Researcher: The target is a bacterial type III restriction endonuclease subunit R, possibly a single domain: MDSWLKSAPQRYYAIEYAWKKGEHPKRGEFSPDFFIKKGDMIYVVEIKDDSEIADPSPENLKKFEYAQAHFARLNQWLRNTGLPTQYQHNWLSPKSYNPFFQMLREDKARGFRSELDVVLQPVAVSTHGDERASK

The starting nanobody, numbered sequentially, is: QVQLQESGGGLVQPGGSLRLSCAASGSISDMDPVGWYRQAPGKQREPVAISPVPFITDYAEPVKGRFTISRDNAQNKVYLQMNSLKPEDTAVYYCWLLDFLDLEASWGQGTQVTVSS

In silico complex, binder last:
């Protein structure tokens, strides 16, 4: 399984991989492929083909939008606990594997956005519409 | 919605240990964050520990090194091992579980821990 995972830091990477069998949410249309802990961050990773960079499907655009909103609400709930644990959601394609995992090893992946994360990001052209911050 | 029930509280002398248990009425997913809060009389609830996913834990500063959260998802249980107890640890302790997908929190009824000489 997953040749690319074997090149990561062994012990930490193995633990993350073991519970990536994230279960089938009754409600969600996203099912993350991996959870990766580094420092206070839990990186939630979805794997897609490079073709989504050039031609994102409408379904994946919608799914990405839902996932981002979901993790924003989850992080707000966690901030209210007073503990520093936070989630970061990333979609990766092969072009981003090396940059992401190198930055992760260096503990610099906070705020990382893959090419796919950028392309799938709904451009929230927030012109003063309903921007109910769910912080 | 999952129901949670704490047990294992009681009266203990300073320096003693207690292990709290939290039984869930349904399944705890590996993705569901679990944790403990405590509340002393007249104070706001404060965090104690979190396990956002299996084998990963974090702790509030006053309890680091003394308390250990663990989870047994196969038995639908969460634990808090409390060592080197101090009078300031006296509180009602609540376990909680957050359903990862729908973000609904479940909260136990609490168990009293009293640390007194």
């Amino acid at each position: 399984m997953d040749s690319w995972l074997k090149s990561a830091p062994q012990r930490y990477y193995a633990i993350e991989y073991a519970w990536k069998k994230g279960e089938h949410p009754k409600r969600g249309e996203f099912s993350p492929d991996f959870f990766i802990k580094k420092g206070d961050m839990i990186y939630v990773v979805e794997i897609k083909d490079d073709s989504e960079i050039a031609d994102p499907s409408p379904e994946n655009l919608k799914k990405f939008e839902y996932a981002q909103a979901h993790f924003a609400r989850l992080n707000q709930w966690l901030r209210n606990t007073g503990l520093p644990t936070q989630y970061q959601h990333n979609w990766l394609s092969p072009k981003s594997y090396n940059p992401f995992f190198q930055m992760l090893r260096e503990d610099k992946a906070r705020g990382f956005r893959s090419e796919l994360d950028v392309v799938l990001q709904p451009v929230a052209v927030s012109t003063h519409g309903d921007e109910r911050a769910s912080k | 919605q999952v129901q949670l029930q704490e047990s294992g509280g009681g009266l203990v002398q300073p320096g003693g240990s207690l292990r709290l248990s939290c039984a869930a009425s349904g399944s705890i997913s590996d993705m569901d964050p679990v944790g403990w809060y405590r509340q002393a009389p007249g104070k706001q609830r404060e965090p104690v520990a979190i396990s956002p996913v299996p084998f990963i834990t974090d702790y509030a500063e006053p309890v680091k090194g003394r308390f250990t959260i663990s989870r047994d998802n196969a038995q639908n249980k969460v634990y808090l091992q409390m060592n080197s107890l101090k009078p300031e640890d006296t509180a009602v302790y609540y376990c909680w579980l957050l359903d990862f997908l729908d973000l609904e929190a479940s909260w136990g009824q609490g168990t009293q821990v009293t640390v007194s000489s």

How does it sit?

Modeller: These structures and binding effects are predictions and may be mistaken. The binder's CDR3 lies along a target helix, with Phe100 and Leu103 around the target's His70 and Leu74, and Trp96, Leu98 and Ala105 against its Trp77. CDR2 reaches the target's strand residues Trp19, Lys37 and Ile42, while framework Pro47 covers the target's Gly82 and Leu83.

Researcher: What does F100Q/D102P/A105T do in CDR3?

Modeller: It is predicted to impair binding severely, leaving no reliable pose. Phe100 normally nestles among the target's Phe35, Phe71, Leu74 and Tyr87. Polar glutamine may suit that hydrophobic patch poorly, though the other edits could contribute.

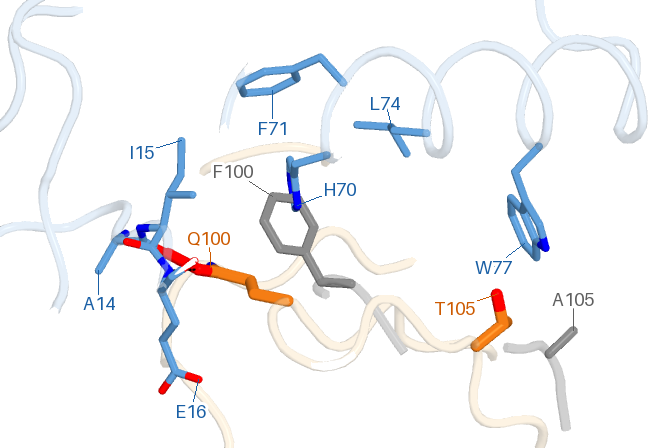
F100Q and A105T near target His70, Leu74 and Trp77, with old side chains gray, new ones orange and target residues blue. In every panel, a dashed line is a polar contact in that particular model; a bond that most other predictions lack is treated as absent in the text.

Researcher: And I50H/F100M?

Modeller: Predicted binding is weaker. In CDR2, His50 still meets the target's Leu83. Met100 touches the target's Tyr13, His70 and Leu74 but loses the Phe35, Phe71 and Tyr87 contacts and the backbone hydrogen bond to His70. A ring may fit better.

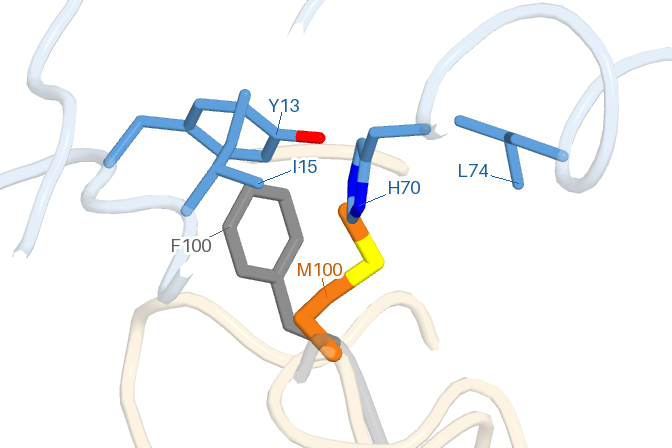
F100M beside target Tyr13, His70 and Leu74.

Researcher: What about P52S/D58S in CDR2?

Modeller: The pair is predicted to improve binding, and both edits carry forward. Ser52 only grazes the target's Ile42 and Thr85, where proline packed. Ser58 removes a negative charge near the target's Asp40 and hydrogen-bonds to Thr85, so relieved repulsion is a plausible reason.

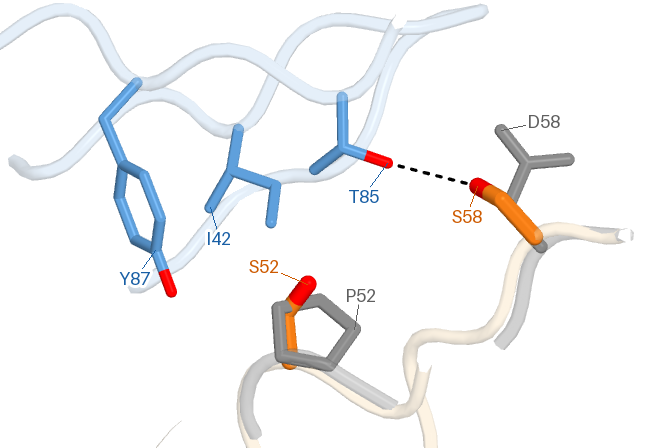
P52S and D58S with target Ile42, Thr85 and Tyr87.

Researcher: W96F/L98V/F100Y, on the best design so far?

Modeller: These are predicted to be strongly deleterious, and no dependable pose emerges. Shrinking the binder's Trp96 and Leu98 may uncover the target's Trp77, while Tyr100 brings a hydroxyl to a hydrophobic site.

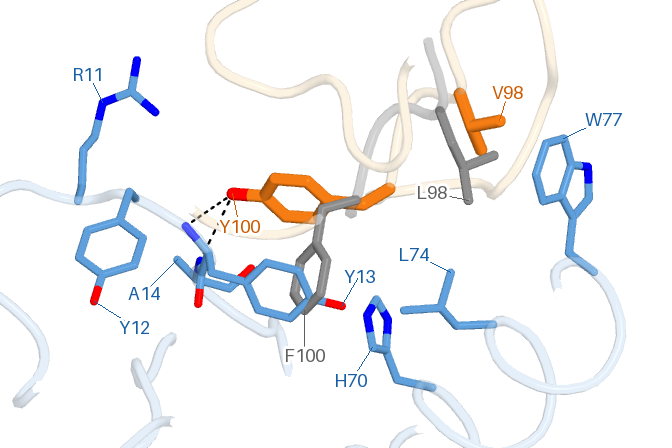
F100Y and L98V near target His70, Leu74 and Trp77.

Researcher: How does P33R/P54I fare?

Modeller: Predicted binding is far weaker, with the pose uncertain. These CDR1 and CDR2 prolines hardly touch the target in the best design so far, so contacts explain little. Their rigidity may shape the loops.

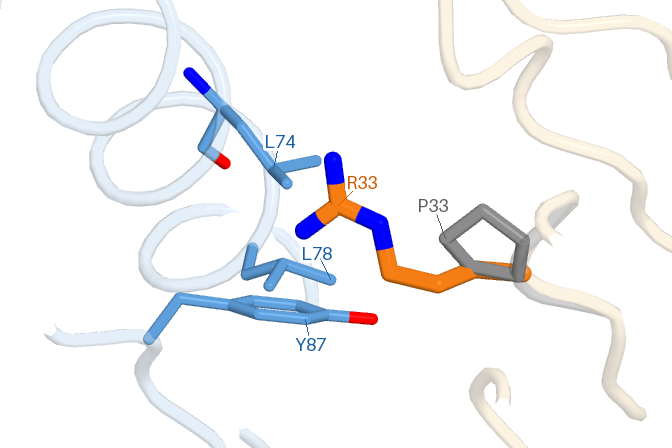
P33R beside target Leu74, Leu78 and Tyr87.

Researcher: And V53M/W96Q?

Modeller: They are predicted to diminish binding sharply. Met53 keeps valine's contact with the target's Phe35. Gln96 still meets the target's Trp77 but loses Thr81, and the binder shifts, pulling its Pro47 away. Tryptophan's broad ring may help seat it.

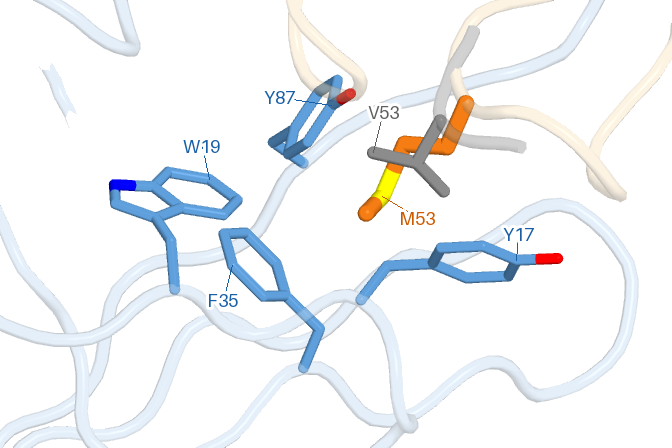
V53M with target Tyr17, Trp19 and Phe35.

Researcher: What about S52L/A105S?

Modeller: This design is predicted to impair binding. Leu52 gains packing against the target's Leu78, Leu83 and Thr85, but Ser105 only brushes the target's Trp77, and the pose shifts, again detaching the binder's Pro47. Added bulk may displace the binder.

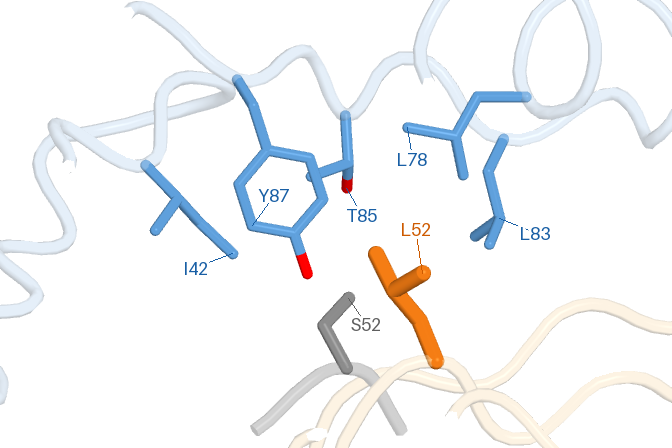
S52L among target Leu78, Leu83 and Thr85.

Researcher: P33G/S58D/L103Y?

Modeller: Predicted binding is much weaker, without a trustworthy pose. Asp58 probably restores repulsion with the target's Asp40, glycine may loosen CDR1, and Tyr103 could crowd leucine's site against the target's His70, Arg73 and Leu74.

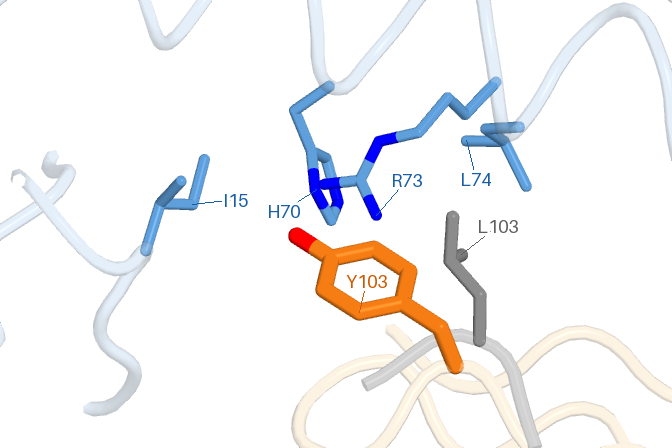
L103Y beside target His70, Arg73 and Leu74.

Researcher: What does T57A/L101F/D102A do?

Modeller: It is predicted to boost binding and becomes the best design so far. Leu101 lay against the target's Tyr13 and Ala14, whereas Phe101 meets Arg27 and Phe30, which plausibly suit an aromatic ring. Ala57 and Ala102 make little contact. The binder's Ser52 gains a hydrogen bond to the target's Tyr87, while Ser58 loses its own.

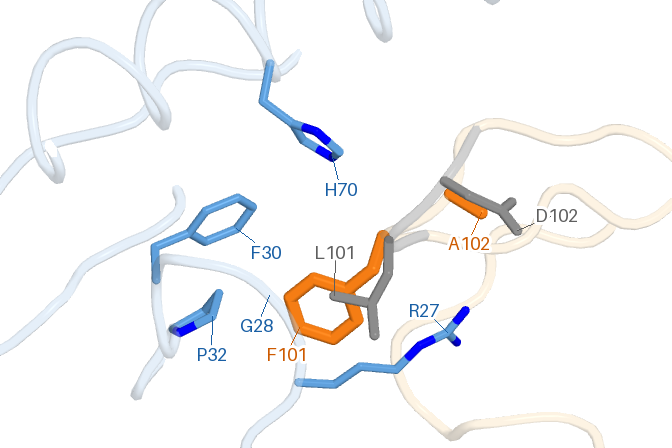
L101F and D102A near target Arg27 and Phe30.

Researcher: And F55W/S58R/F101V?

Modeller: The combination is predicted to be highly deleterious, with no clear pose. Valine may be too short to reach the target's Phe30. In CDR2, Trp55 and Arg58 enlarge lightly touching residues, with unknown individual effects.

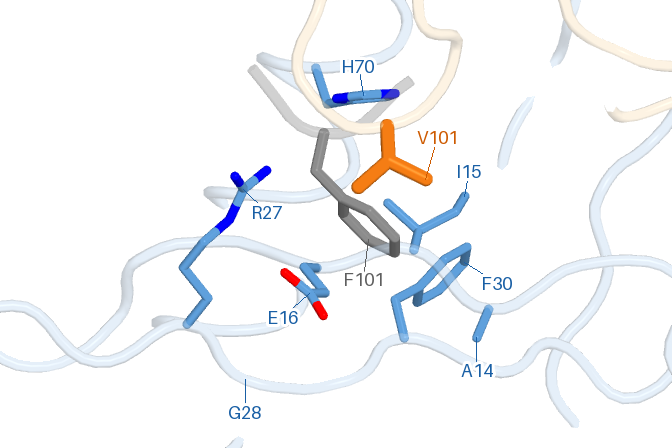
F101V near target Arg27 and Phe30.

Researcher: How about S58G/D99N/L103R?

Modeller: Predicted binding is far weaker, and the pose is unresolved. Asn99 cannot keep aspartate's salt bridge to the target's Arg27, and Arg103 would put positive charge beside the target's Arg73. Gly58 removes only light contact.

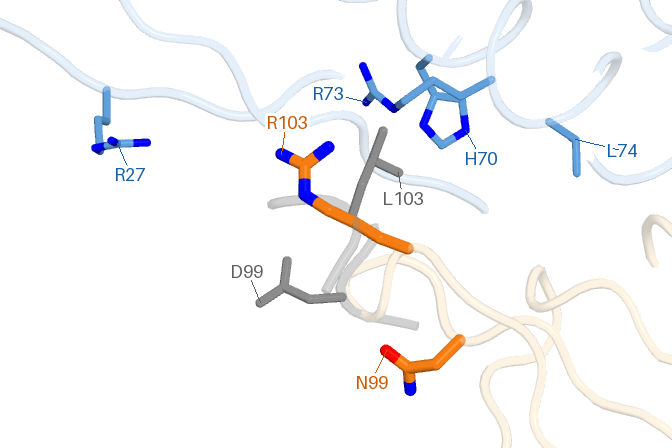
L103R and D99N with target Arg27, His70 and Arg73.

Researcher: What about S58F/D99E?

Modeller: These edits are predicted to be beneficial, and both are kept. Where serine made glancing contact, Phe58 lies against the target's Lys37, Asp40, Met41, Ile42 and Thr85. Glu99 loses the salt bridge and Ser52 its hydrogen bond, so the ring's packing probably outweighs both.

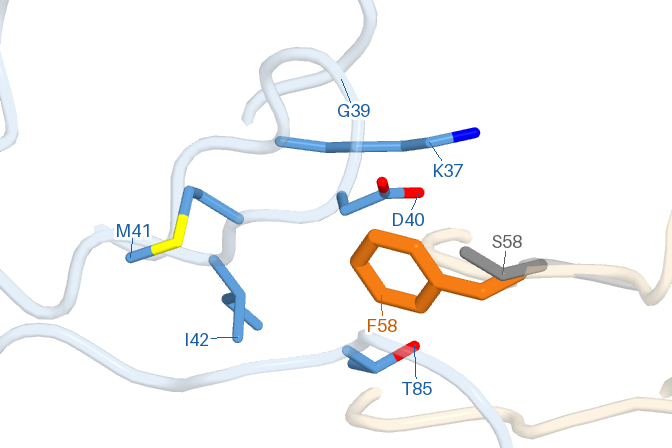
S58F among target Lys37, Asp40, Ile42 and Thr85.

Researcher: And I50Y/S52Y/L103A?

Modeller: They are predicted to impair binding greatly. Tyr50 and Ala103 keep their predecessors' partners, and Tyr52 presses against the target's Ile42 and Thr85. Yet the pose shifts and CDR1 loses the target's Trp19 and Pro32. As with Leu52, bulk may be responsible.

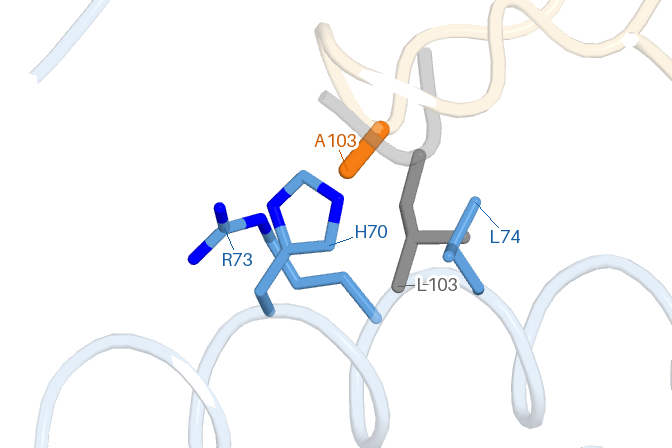
L103A beside target His70, Arg73 and Leu74.

Researcher: What happens with A57T/F58D/F101L?

Modeller: Predicted binding is much weaker with these starting residues restored. Thr57 loses alanine's backbone hydrogen bond to the target's Lys37. Asp58 hydrogen-bonds to the target's Thr85 but gives up the ring's packing and sits near Asp40. Leu101 leaves the target's Phe30, and the pose shifts.

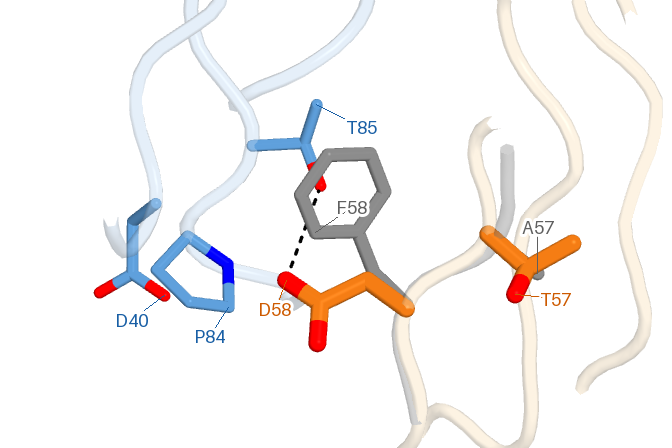
F58D and A57T with target Asp40, Pro84 and Thr85.

Researcher: P54I/F58Y?

Modeller: This pair is predicted to diminish binding drastically, leaving no credible pose. Pro54 now rests against the target's Trp19. P54I also appeared in an earlier design predicted to be far weaker, so tyrosine's hydroxyl may not be the cause.

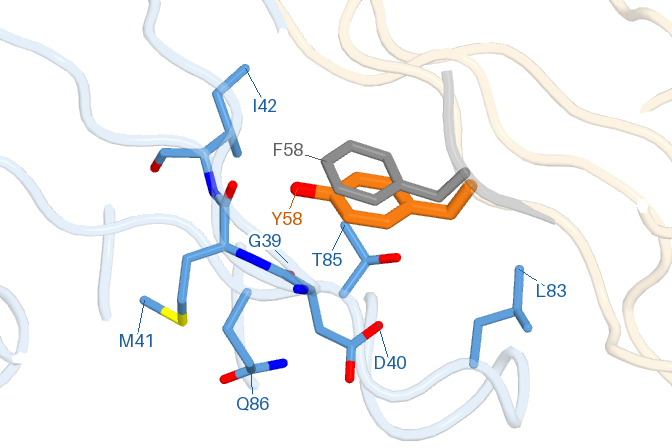
F58Y near target Asp40, Ile42 and Thr85.

Researcher: And P33F/P54W/I56E?

Modeller: Predicted binding is far weaker. The binder adopts a different pose, with Phe33 against the target's Leu74 and Trp77, and Trp54 leaving Trp19 for Leu5, Tyr13, Phe35 and Ile42. Glu56 loses isoleucine's contacts with the target's Tyr17, Phe35, Lys37 and Ile42, a largely hydrophobic patch that probably disfavors charge.

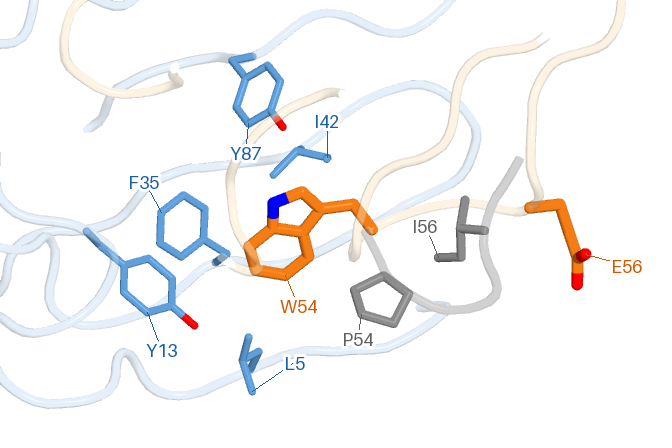
P54W and I56E with target Tyr13, Phe35 and Ile42.

Researcher: Which design is best overall?

Modeller: The one carrying P52S/T57A/D58F/D99E/L101F/D102A, with a confidently modelled interface and far stronger predicted binding than the start: QVQLQESGGGLVQPGGSLRLSCAASGSISDMDPVGWYRQAPGKQREPVAISSVPFIAFYAEPVKGRFTISRDNAQNKVYLQMNSLKPEDTAVYYCWLLEFFALEASWGQGTQVTVSS

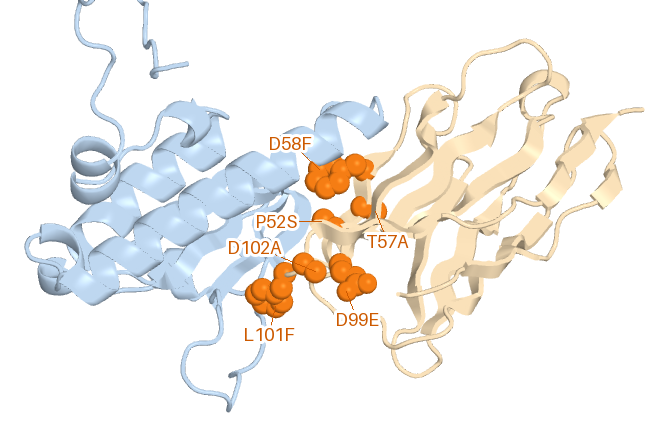
The final complex, with the target pale blue, the binder pale orange and changed side chains as orange spheres.

Researcher: What does this target want from a binder?

Modeller: The predictions favor broad hydrophobic coverage, though no edit is tested alone. In CDR3, they favor Trp96, Leu98 and Ala105 against the target's Trp77, Phe100 and Leu103 around its His70 and Leu74, and aromatic Phe101 against its Phe30. Across the target's strands, they favor the binder's Met31, Val53 and Ile56 near Phe35, Pro54 against Trp19, and Phe58 between Lys37 and Thr85.

They also favor keeping the binder's Pro33, small residues at 52 and 57, and the Pro47 and Ile50 contacts with the target's Leu83. They disfavor like charges beside the target's Asp40 or Arg73, polar replacements at hydrophobic contacts, and bulk that gains local packing while moving the whole binder.